The target is the HTH-type transcriptional repressor of iron proteins A, from Pseudomonadota.

Target sequence: MENLHLPVSQDARIRQLMEQMLAEPANKRTQAQWAQHIGMSTRSLSRTLQQQLGMSFGHWRRQLHVMLALQRLTQGVSVQSVALDLGYESASGFVTMFRKAVGKPPARYLAEKAAGGPLPSAPIAM

Starting minibinder sequence: PKLSFQDISKEAFDVIFNDPKPESAKEMYRALQKFVKEHDPEDFSEAEKKMIKVFFTVLQFFIRNQ

Predicted structure:
């Protein structure tokens, strides 16, 4: 399971990037296209993200998407609607991303974490 | 010195994803309320304001024991 967090930066260009990605969560710009959009080389963007946030662009975007997904899922929005809002072509693509980032599918995560207790009972111990 | 936004957001994410029990979520919710009260709202960027709203929404879900 990844150490999930979404750090923020004092760098004005990274702040601008985060704000624009939050405003356009379905935007499919690549890292190179985002770097160009904010006036940075791709290498400079990667270095700045690693130095200031401790993660790659792709990891950072996944954390941003997970945060937005959790907000909507906990408000009762369907997985299909959330996937579309975040720019995924299908619910399965979104579920795959969520599982990789969180370690389990959205429905299971919400059910297990909302139970508020220890880990679920062991699988059939036979 | 005051907790930074990065410090409180790291704590909130940790509770949400690793230990979202109602008791832990309630503690985190109150810590976040205190953090917001200790800061001028104009000190937050739009991204930070959005993250704070997300934290409250998700923590409230776990407090309600759904």
């Amino acid at each position: 399971m990844e150490n999930l967090h979404l750090p923020v930066s004092q760098d004005a260009r990274i702040r601008q990037l985060m704000e624009q990605m939050l405003a356009e969560p379905a935007n499919k710009r690549t890292q190179a296209q985002w770097a160009q959009h904010i006036g940075m080389s791709t290498r400079s963007l990667s270095r700045t993200l690693q130095q200031q946030l401790g993660m790659s662009f792709g990891h950072w975007r996944r954390q941003l998407h997970v945060m937005l997904a959790l907000q909507r899922l906990t408000q009762g929005v369907s997985v299909q609607s959330v996937a579309l809002d975040l720019g995924y072509e299908s619910a399965s693509g979104f579920v795959t991303m969520f599982r990789k980032a969180v370690g389990k599918p959205p429905a299971r995560y919400l059910a297990e974490k909302a139970a508020g207790g220890p880990l679920p009972s062991a699988p059939i111990a036979m | 010195p005051k907790l930074s936004f990065q410090d409180i957001s790291k704590e909130a994410f940790d509770v949400i994803f690793n230990d979202p029990k109602p008791e832990s979520a309630k503690e985190m919710y109150r810590a976040l309320q205190k953090f917001v009260k200790e800061h001028d709202p104009e000190d937050f960027s739009e991204a930070e304001k959005k993250m704070i709203k997300v934290f409250f929404t998700v923590l409230q879900f776990f407090i309600r024991n759904q």

Every structure and every verdict on binding here comes from a computed prediction, not from a measurement.

Problem: What do F13M and V54P do to the starting binder, our first template?

Solution: The variant is less likely to bind, by the model. In the binder's first helix, Phe13 rests against target Leu4, His5, Leu6 and Met67, and methionine lets go of Leu6. In the third helix, Val54 meets target Met67 and Gln71, while proline keeps only Gln71 and may also strain the helix. Either substitution could be responsible, and neither is kept.

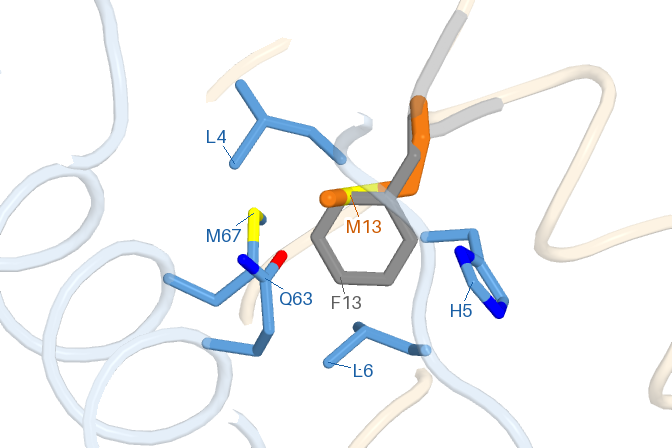
F13M beside target Leu4, His5, Leu6 and Met67, with the old side chain gray, the new one orange and target residues blue. Only one of the repeated predictions is pictured each time, with dashes for its possible hydrogen bonds; the discussion ignores those that don't recur across predictions.

Problem: How does the template respond to P22T with V54E?

Solution: With a large predicted loss, so both are dropped. The model can no longer place the binder reliably. Binder Pro22 has no steady contact to lose, whereas V54E puts a charge where valine packs against target Met67 and Gln71. Burying that carboxylate is a plausible cause, though P22T could affect the binder's second helix.

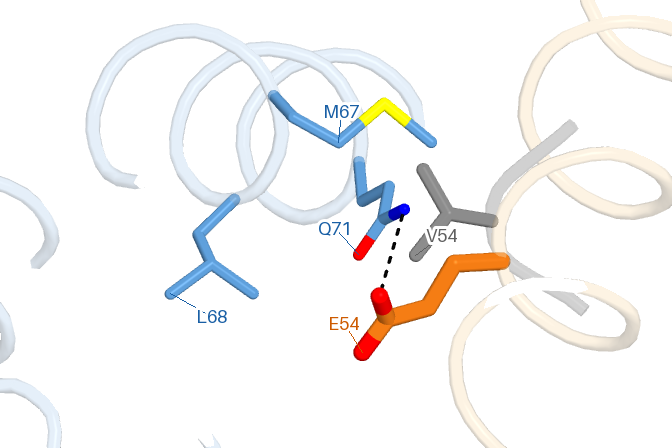
V54E near target Met67, Leu68 and Gln71.

Problem: What happens with S9P and A47V?

Solution: The pair is predicted to be harmful and is discarded. Binder Ala47 touches only target Met18, and valine adds Glu19 and Leu22. However, Pro9 gives up serine's faint contact with target Leu6, and nearby Phe5 and Gln6 of the binder lose their hold on target Val8. Proline lacks the backbone NH that a helix relies on, so a disturbed first helix may outweigh the added packing.

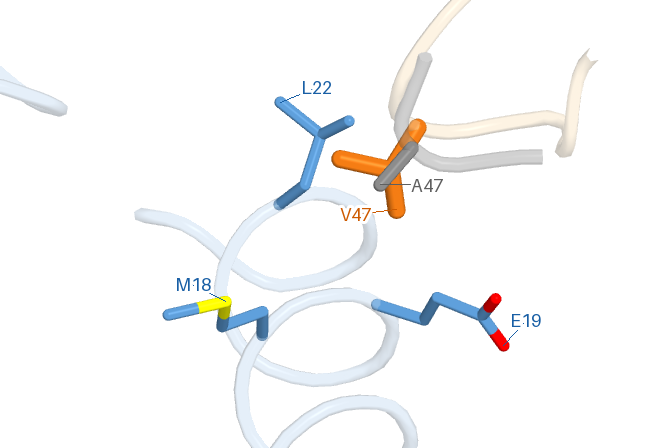
A47V with target Met18, Glu19 and Leu22.

Problem: Where do I16Y and S45L lead?

Solution: This variant is far less likely to bind, by the model, and the template stands. Binder Ile16 hydrogen-bonds through its backbone to target Tyr109, and Ser45, in a binder loop, grazes target Glu19. Both replacements are bulkier, but no trustworthy bound arrangement emerges, so the contacts cannot show what goes wrong.

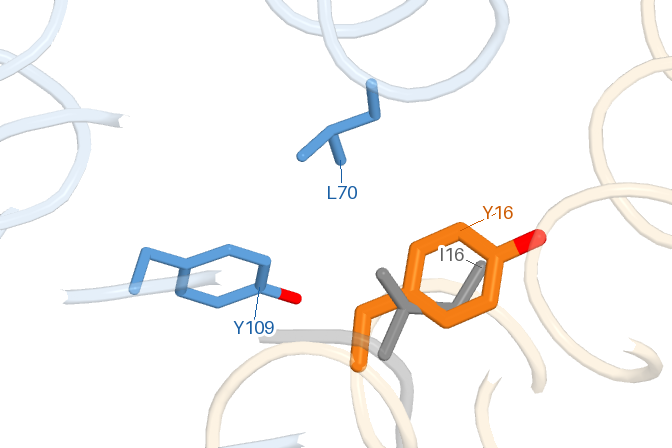
I16Y next to target Leu70 and Tyr109.

Problem: What is the effect of F17E together with T57R?

Solution: A predicted loss, and neither substitution stays. Binder Phe17 nestles among target Leu4, Val66, Leu70, Val102 and Tyr109. Glutamate contacts only Asn3 and Leu4, hydrogen-bonding to the latter's backbone, and the binder shifts position. A charged group probably suits this greasy patch poorly. Meanwhile, binder Arg57 keeps threonine's contact with target Gln75 but loses Gln71, so the blame may be shared.

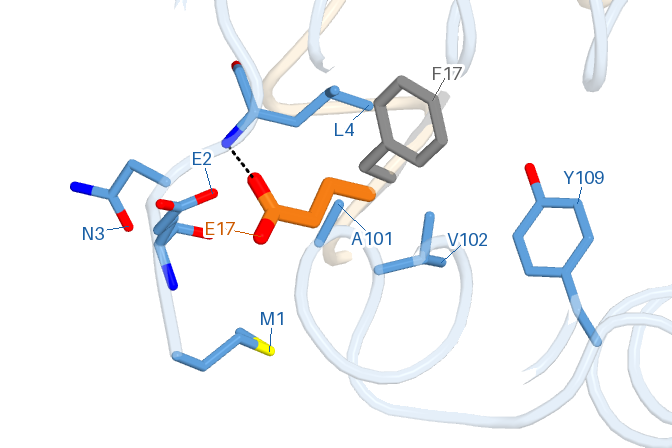
F17E among target residues including Asn3, Leu4, Val102 and Tyr109.

Problem: How do A47I and T57E fare?

Solution: They bring a predicted gain, and this variant becomes the template. Where binder Ala47 meets only target Met18, isoleucine reaches Val8, Leu22 and Trp60, apparently filling hydrophobic space that alanine leaves empty. Farther along the third helix, Glu57 replaces threonine's packing against target Gln71 and Gln75 with hydrogen bonds to both, a natural pairing of carboxylate and amides. Both changes look useful, but this variant cannot separate them.

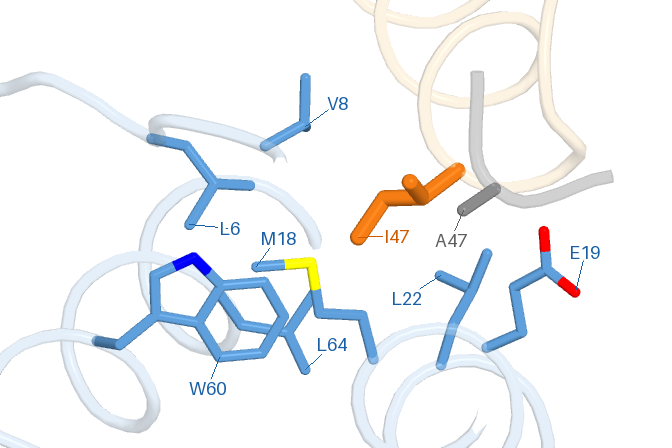
A47I with target residues including Val8, Met18, Leu22 and Trp60.

Problem: What comes of K10F and I47Q?

Solution: The combination is predicted to be very harmful and is set aside. Binder Lys10 leans on target His5, but phenylalanine finds no lasting partner. Binder Gln47 keeps target Val8 and Leu22, adds Met18 and hydrogen-bonds to the backbone of Pro7, yet loses Trp60. The new bond may not repay the cost of placing a polar amide among hydrophobic groups, and the missing His5 contact may matter too.

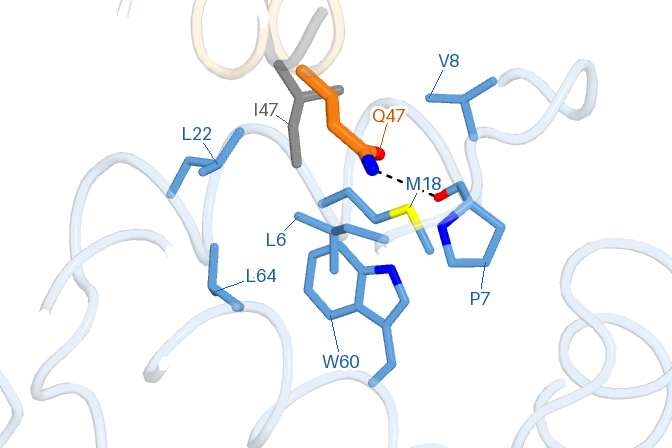
I47Q near target Pro7, Val8, Met18, Leu22 and Trp60.

Problem: What does the model make of Q6N with I16F?

Solution: It finds the variant more likely to bind, so both substitutions enter the template. Binder Phe16 preserves the backbone hydrogen bond to target Tyr109, adds another to Lys113 and lays its ring against Leu70. Binder Asn6 stays on target Pro7 and forms a hydrogen bond to the backbone of Val8, which Gln6 makes in the starting design but not in the outgoing template. Either change could seat the first helix more securely.

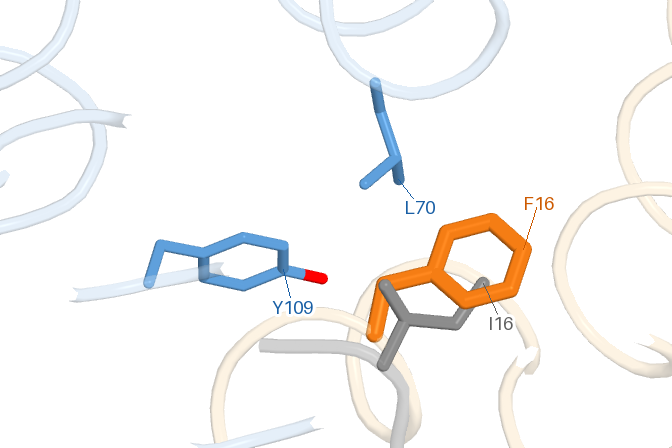
I16F beside target Leu70 and Tyr109.

Problem: What follows from E11L and I47L?

Solution: The pair is predicted to be harmless, but it offers no gain and is not adopted. Binder position 11 has no steady target contact as either residue. Binder Leu47 retains target Val8, Met18, Glu19 and Leu22, losing only Trp60. This patch seems to accept another hydrophobic side chain of the same size.

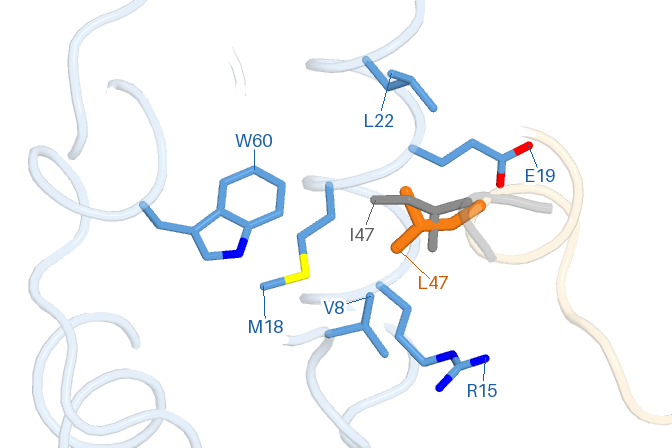
I47L with target Val8, Arg15, Met18, Glu19, Leu22 and Trp60.

Problem: How does a variant with F55Y and V58D compare?

Solution: It suffers a large predicted loss and is rejected. Binder Val58 packs against target Leu70, whereas aspartate meets Gln71 instead. The first helix also slips, with binder Phe16 losing its hydrogen bond to target Tyr109 and binder Phe17 losing target Val102. Since binder position 55 only skims the target before and after, a charge beside Leu70 is the likelier culprit.

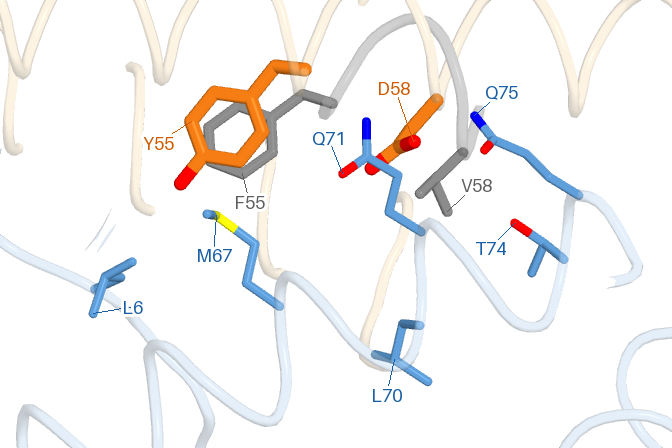
V58D and F55Y near target Leu6, Met67, Leu70 and Gln71.

Problem: What if I47L is paired with E57T?

Solution: Binding becomes less likely, by the model, and the template is unchanged. Binder Leu47 again loses target Trp60. Binder Thr57 gives up glutamate's hydrogen bonds to target Gln71 and Gln75 and simply rests on Gln75. Because I47L is tolerated alongside E11L, suspicion falls on E57T, suggesting that those hydrogen bonds are worth keeping.

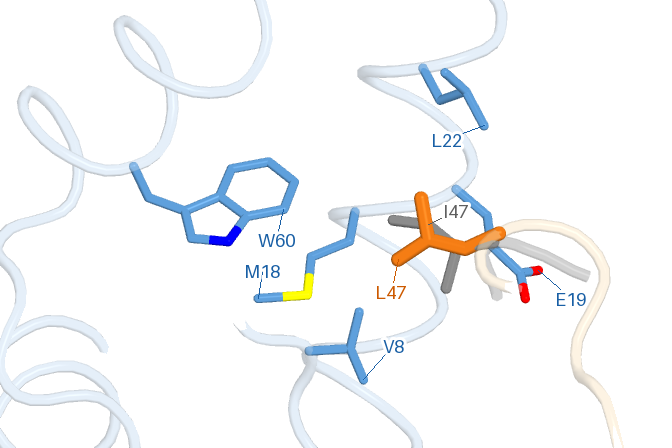
I47L beside target Val8, Met18, Glu19, Leu22 and Trp60.

Problem: What do V54E and V58Q do together?

Solution: They are predicted to be highly harmful, and both are left behind. These binder valines sit a helical turn apart, covering target Met67, Leu70 and Gln71. With both replaced, the model settles on no dependable complex, so there are no new contacts to read. The result fits the earlier V54E and V58D variants, and this strip of helix probably needs to stay nonpolar.

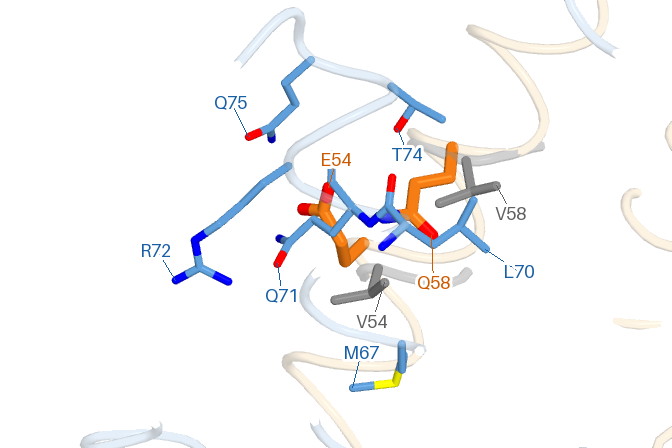
V54E and V58Q, laid onto the template's pose, near target Met67, Leu70, Gln71 and Thr74.

Problem: How do E46Y and V58W turn out?

Solution: The variant is much less likely to bind, by the model, and goes no further. Binder Tyr46 keeps glutamate's contacts with target Glu19. Binder Trp58 holds on to target Leu70 and adds Met67, but the binder's Phe16 loses its own contact with Leu70. The large indole may crowd out this neighbor, so hydrophobicity alone may not be enough. A cost from E46Y cannot be excluded.

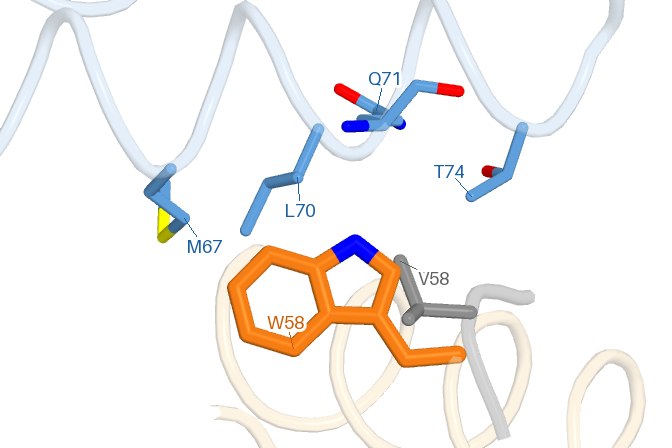
V58W with target Met67, Leu70, Gln71 and Thr74.

Problem: What changes with V54I and Q66G?

Solution: The pair is predicted to be helpful and joins the template. Binder Ile54 meets the same target residues as valine, Met67 and Gln71, and its extra carbon may make the fit snugger. At the binder's tail, Gln66 has no steady partner, while flexible glycine brushes target Lys113, Ala115 and Gly116. These small differences do not reveal which substitution matters more.

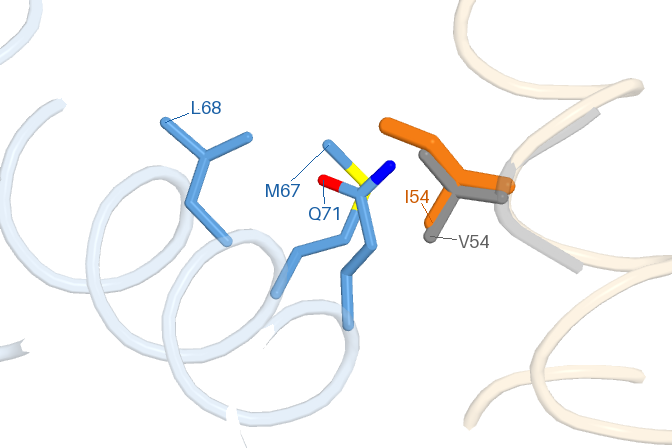
V54I beside target Met67, Leu68 and Gln71.

Problem: What is the verdict on P22S with V58I?

Solution: There is essentially no predicted change, so the template stays. Binder position 22 remains out of steady contact. Binder Ile58 keeps target Leu70 and adds Gln71, and binder Ser9 gains a hydrogen bond to the backbone of target Leu6. Position 58 seems to have room for a modest enlargement, though the added contacts bring no evident benefit.

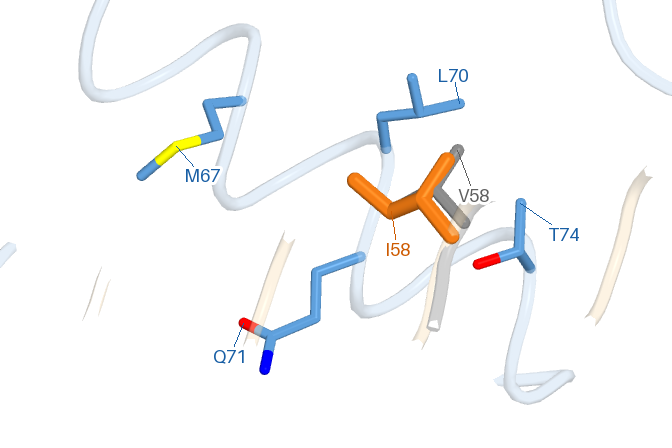
V58I near target Met67, Leu70, Gln71 and Thr74.

Problem: And what about P1S with P22S?

Solution: This variant is about as likely to bind as the template, by the model, and is not taken forward. Neither binder position engages the target steadily, as proline or as serine, which probably explains the indifference. Binder Phe61 picks up target Leu110 to no apparent effect.

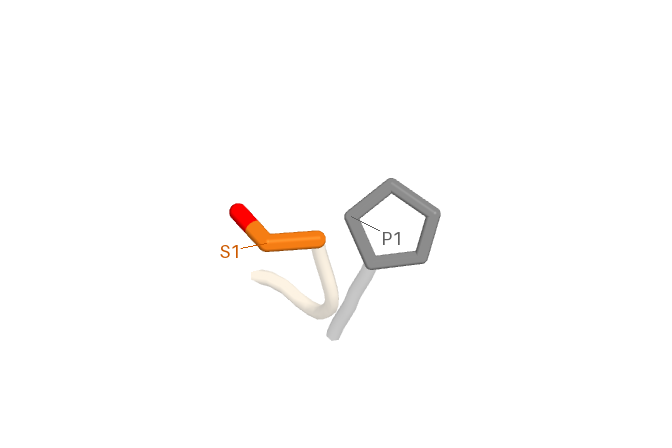
P1S, with no target residue close enough to be drawn.

Problem: How does the template take F13W and E46Q?

Solution: Together they are predicted to be neutral, and neither is retained. Binder Trp13 keeps phenylalanine's contacts with target Leu4, His5, Leu6 and Met67 and extends to Gln63 and Val66. Binder Gln46 still lies against target Glu19 but loses its backbone hydrogen bond. Both changes may be minor, or a benefit from one may cancel a cost from the other.

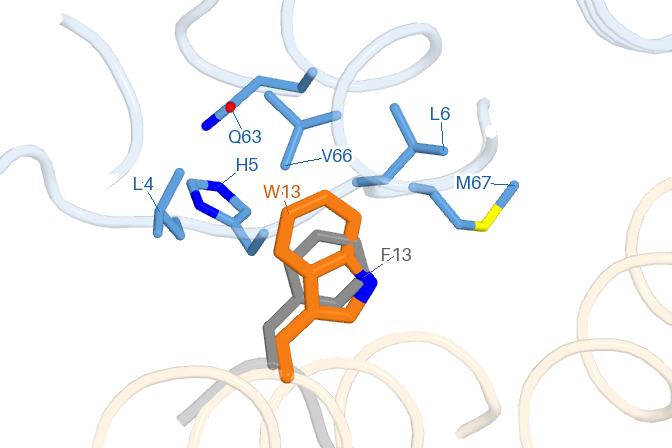
F13W among target Leu4, His5, Leu6, Gln63, Val66 and Met67.

Problem: What results from F16Y with E46Q?

Solution: The outcome is a predicted loss, leaving the template in place. Binder Tyr16 matches phenylalanine's contacts with target Leu70 and Tyr109, while binder Gln46 again loses the backbone hydrogen bond to target Glu19. Tyrosine's hydroxyl may be unwelcome in this nonpolar setting, in line with the I16Y variant. Alternatively, E46Q may carry a cost that F13W masks. The contacts do not decide the matter.

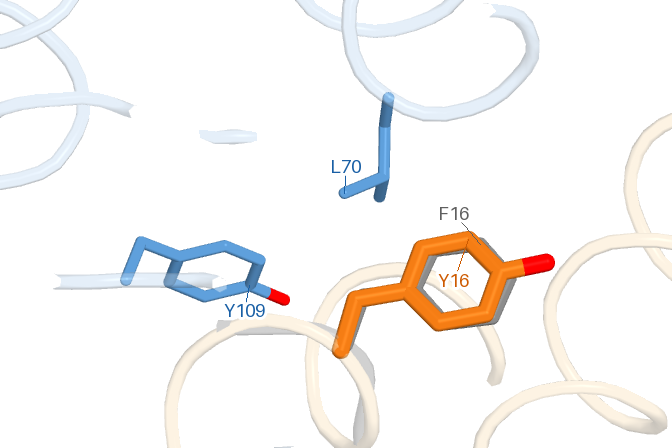
F16Y next to target Leu70 and Tyr109.

The best design overall carries Q6N, I16F, A47I, V54I, T57E and Q66G. By the model, it is far more likely to bind than the starting design, and its interface is predicted with confidence.

Final sequence: PKLSFNDISKEAFDVFFNDPKPESAKEMYRALQKFVKEHDPEDFSEIEKKMIKIFFEVLQFFIRNG

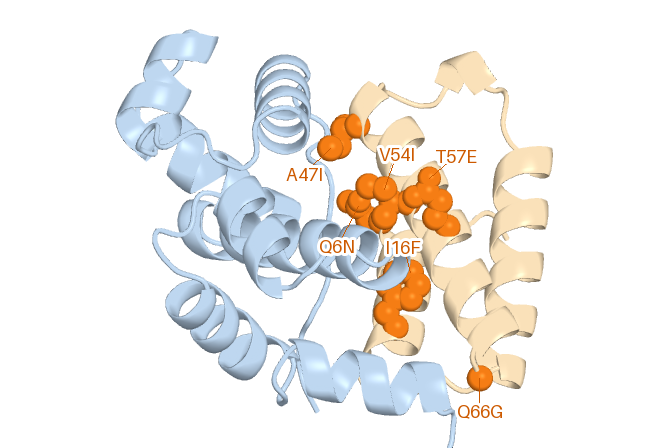
The final complex, with the target pale blue, the binder pale orange and side chains that differ from the start as orange spheres.

The predictions favor a binder that presents a mostly hydrophobic face across two helices. On the first, they favor aromatic rings: Phe13 against target residues Leu4 to Leu6 and Met67, Phe16 on target Leu70, and Phe17 in the target patch around Val66, Val102 and Tyr109. Binder Asn6 adds a hydrogen bond to the backbone of target Val8.

On the third helix, they favor aliphatic side chains of the right size. That means isoleucine, or perhaps leucine, at position 47 against target Val8, Met18 and Leu22, isoleucine at 54 against target Met67, and valine or isoleucine at 58 against target Leu70. Glutamate at 57 supplies a polar partner for target Gln71 and Gln75. Binder Phe5, Met51, Phe61 and Phe62 also line the interface, though no variant tests them.

The predictions argue against charged or polar side chains at binder positions 17, 47, 54 and 58, tryptophan at 58, tyrosine at 16, and proline within either contacting helix. Because the substitutions come in pairs, each of these preferences is an inference, but together they favor a snug nonpolar center with hydrogen bonds at its edges.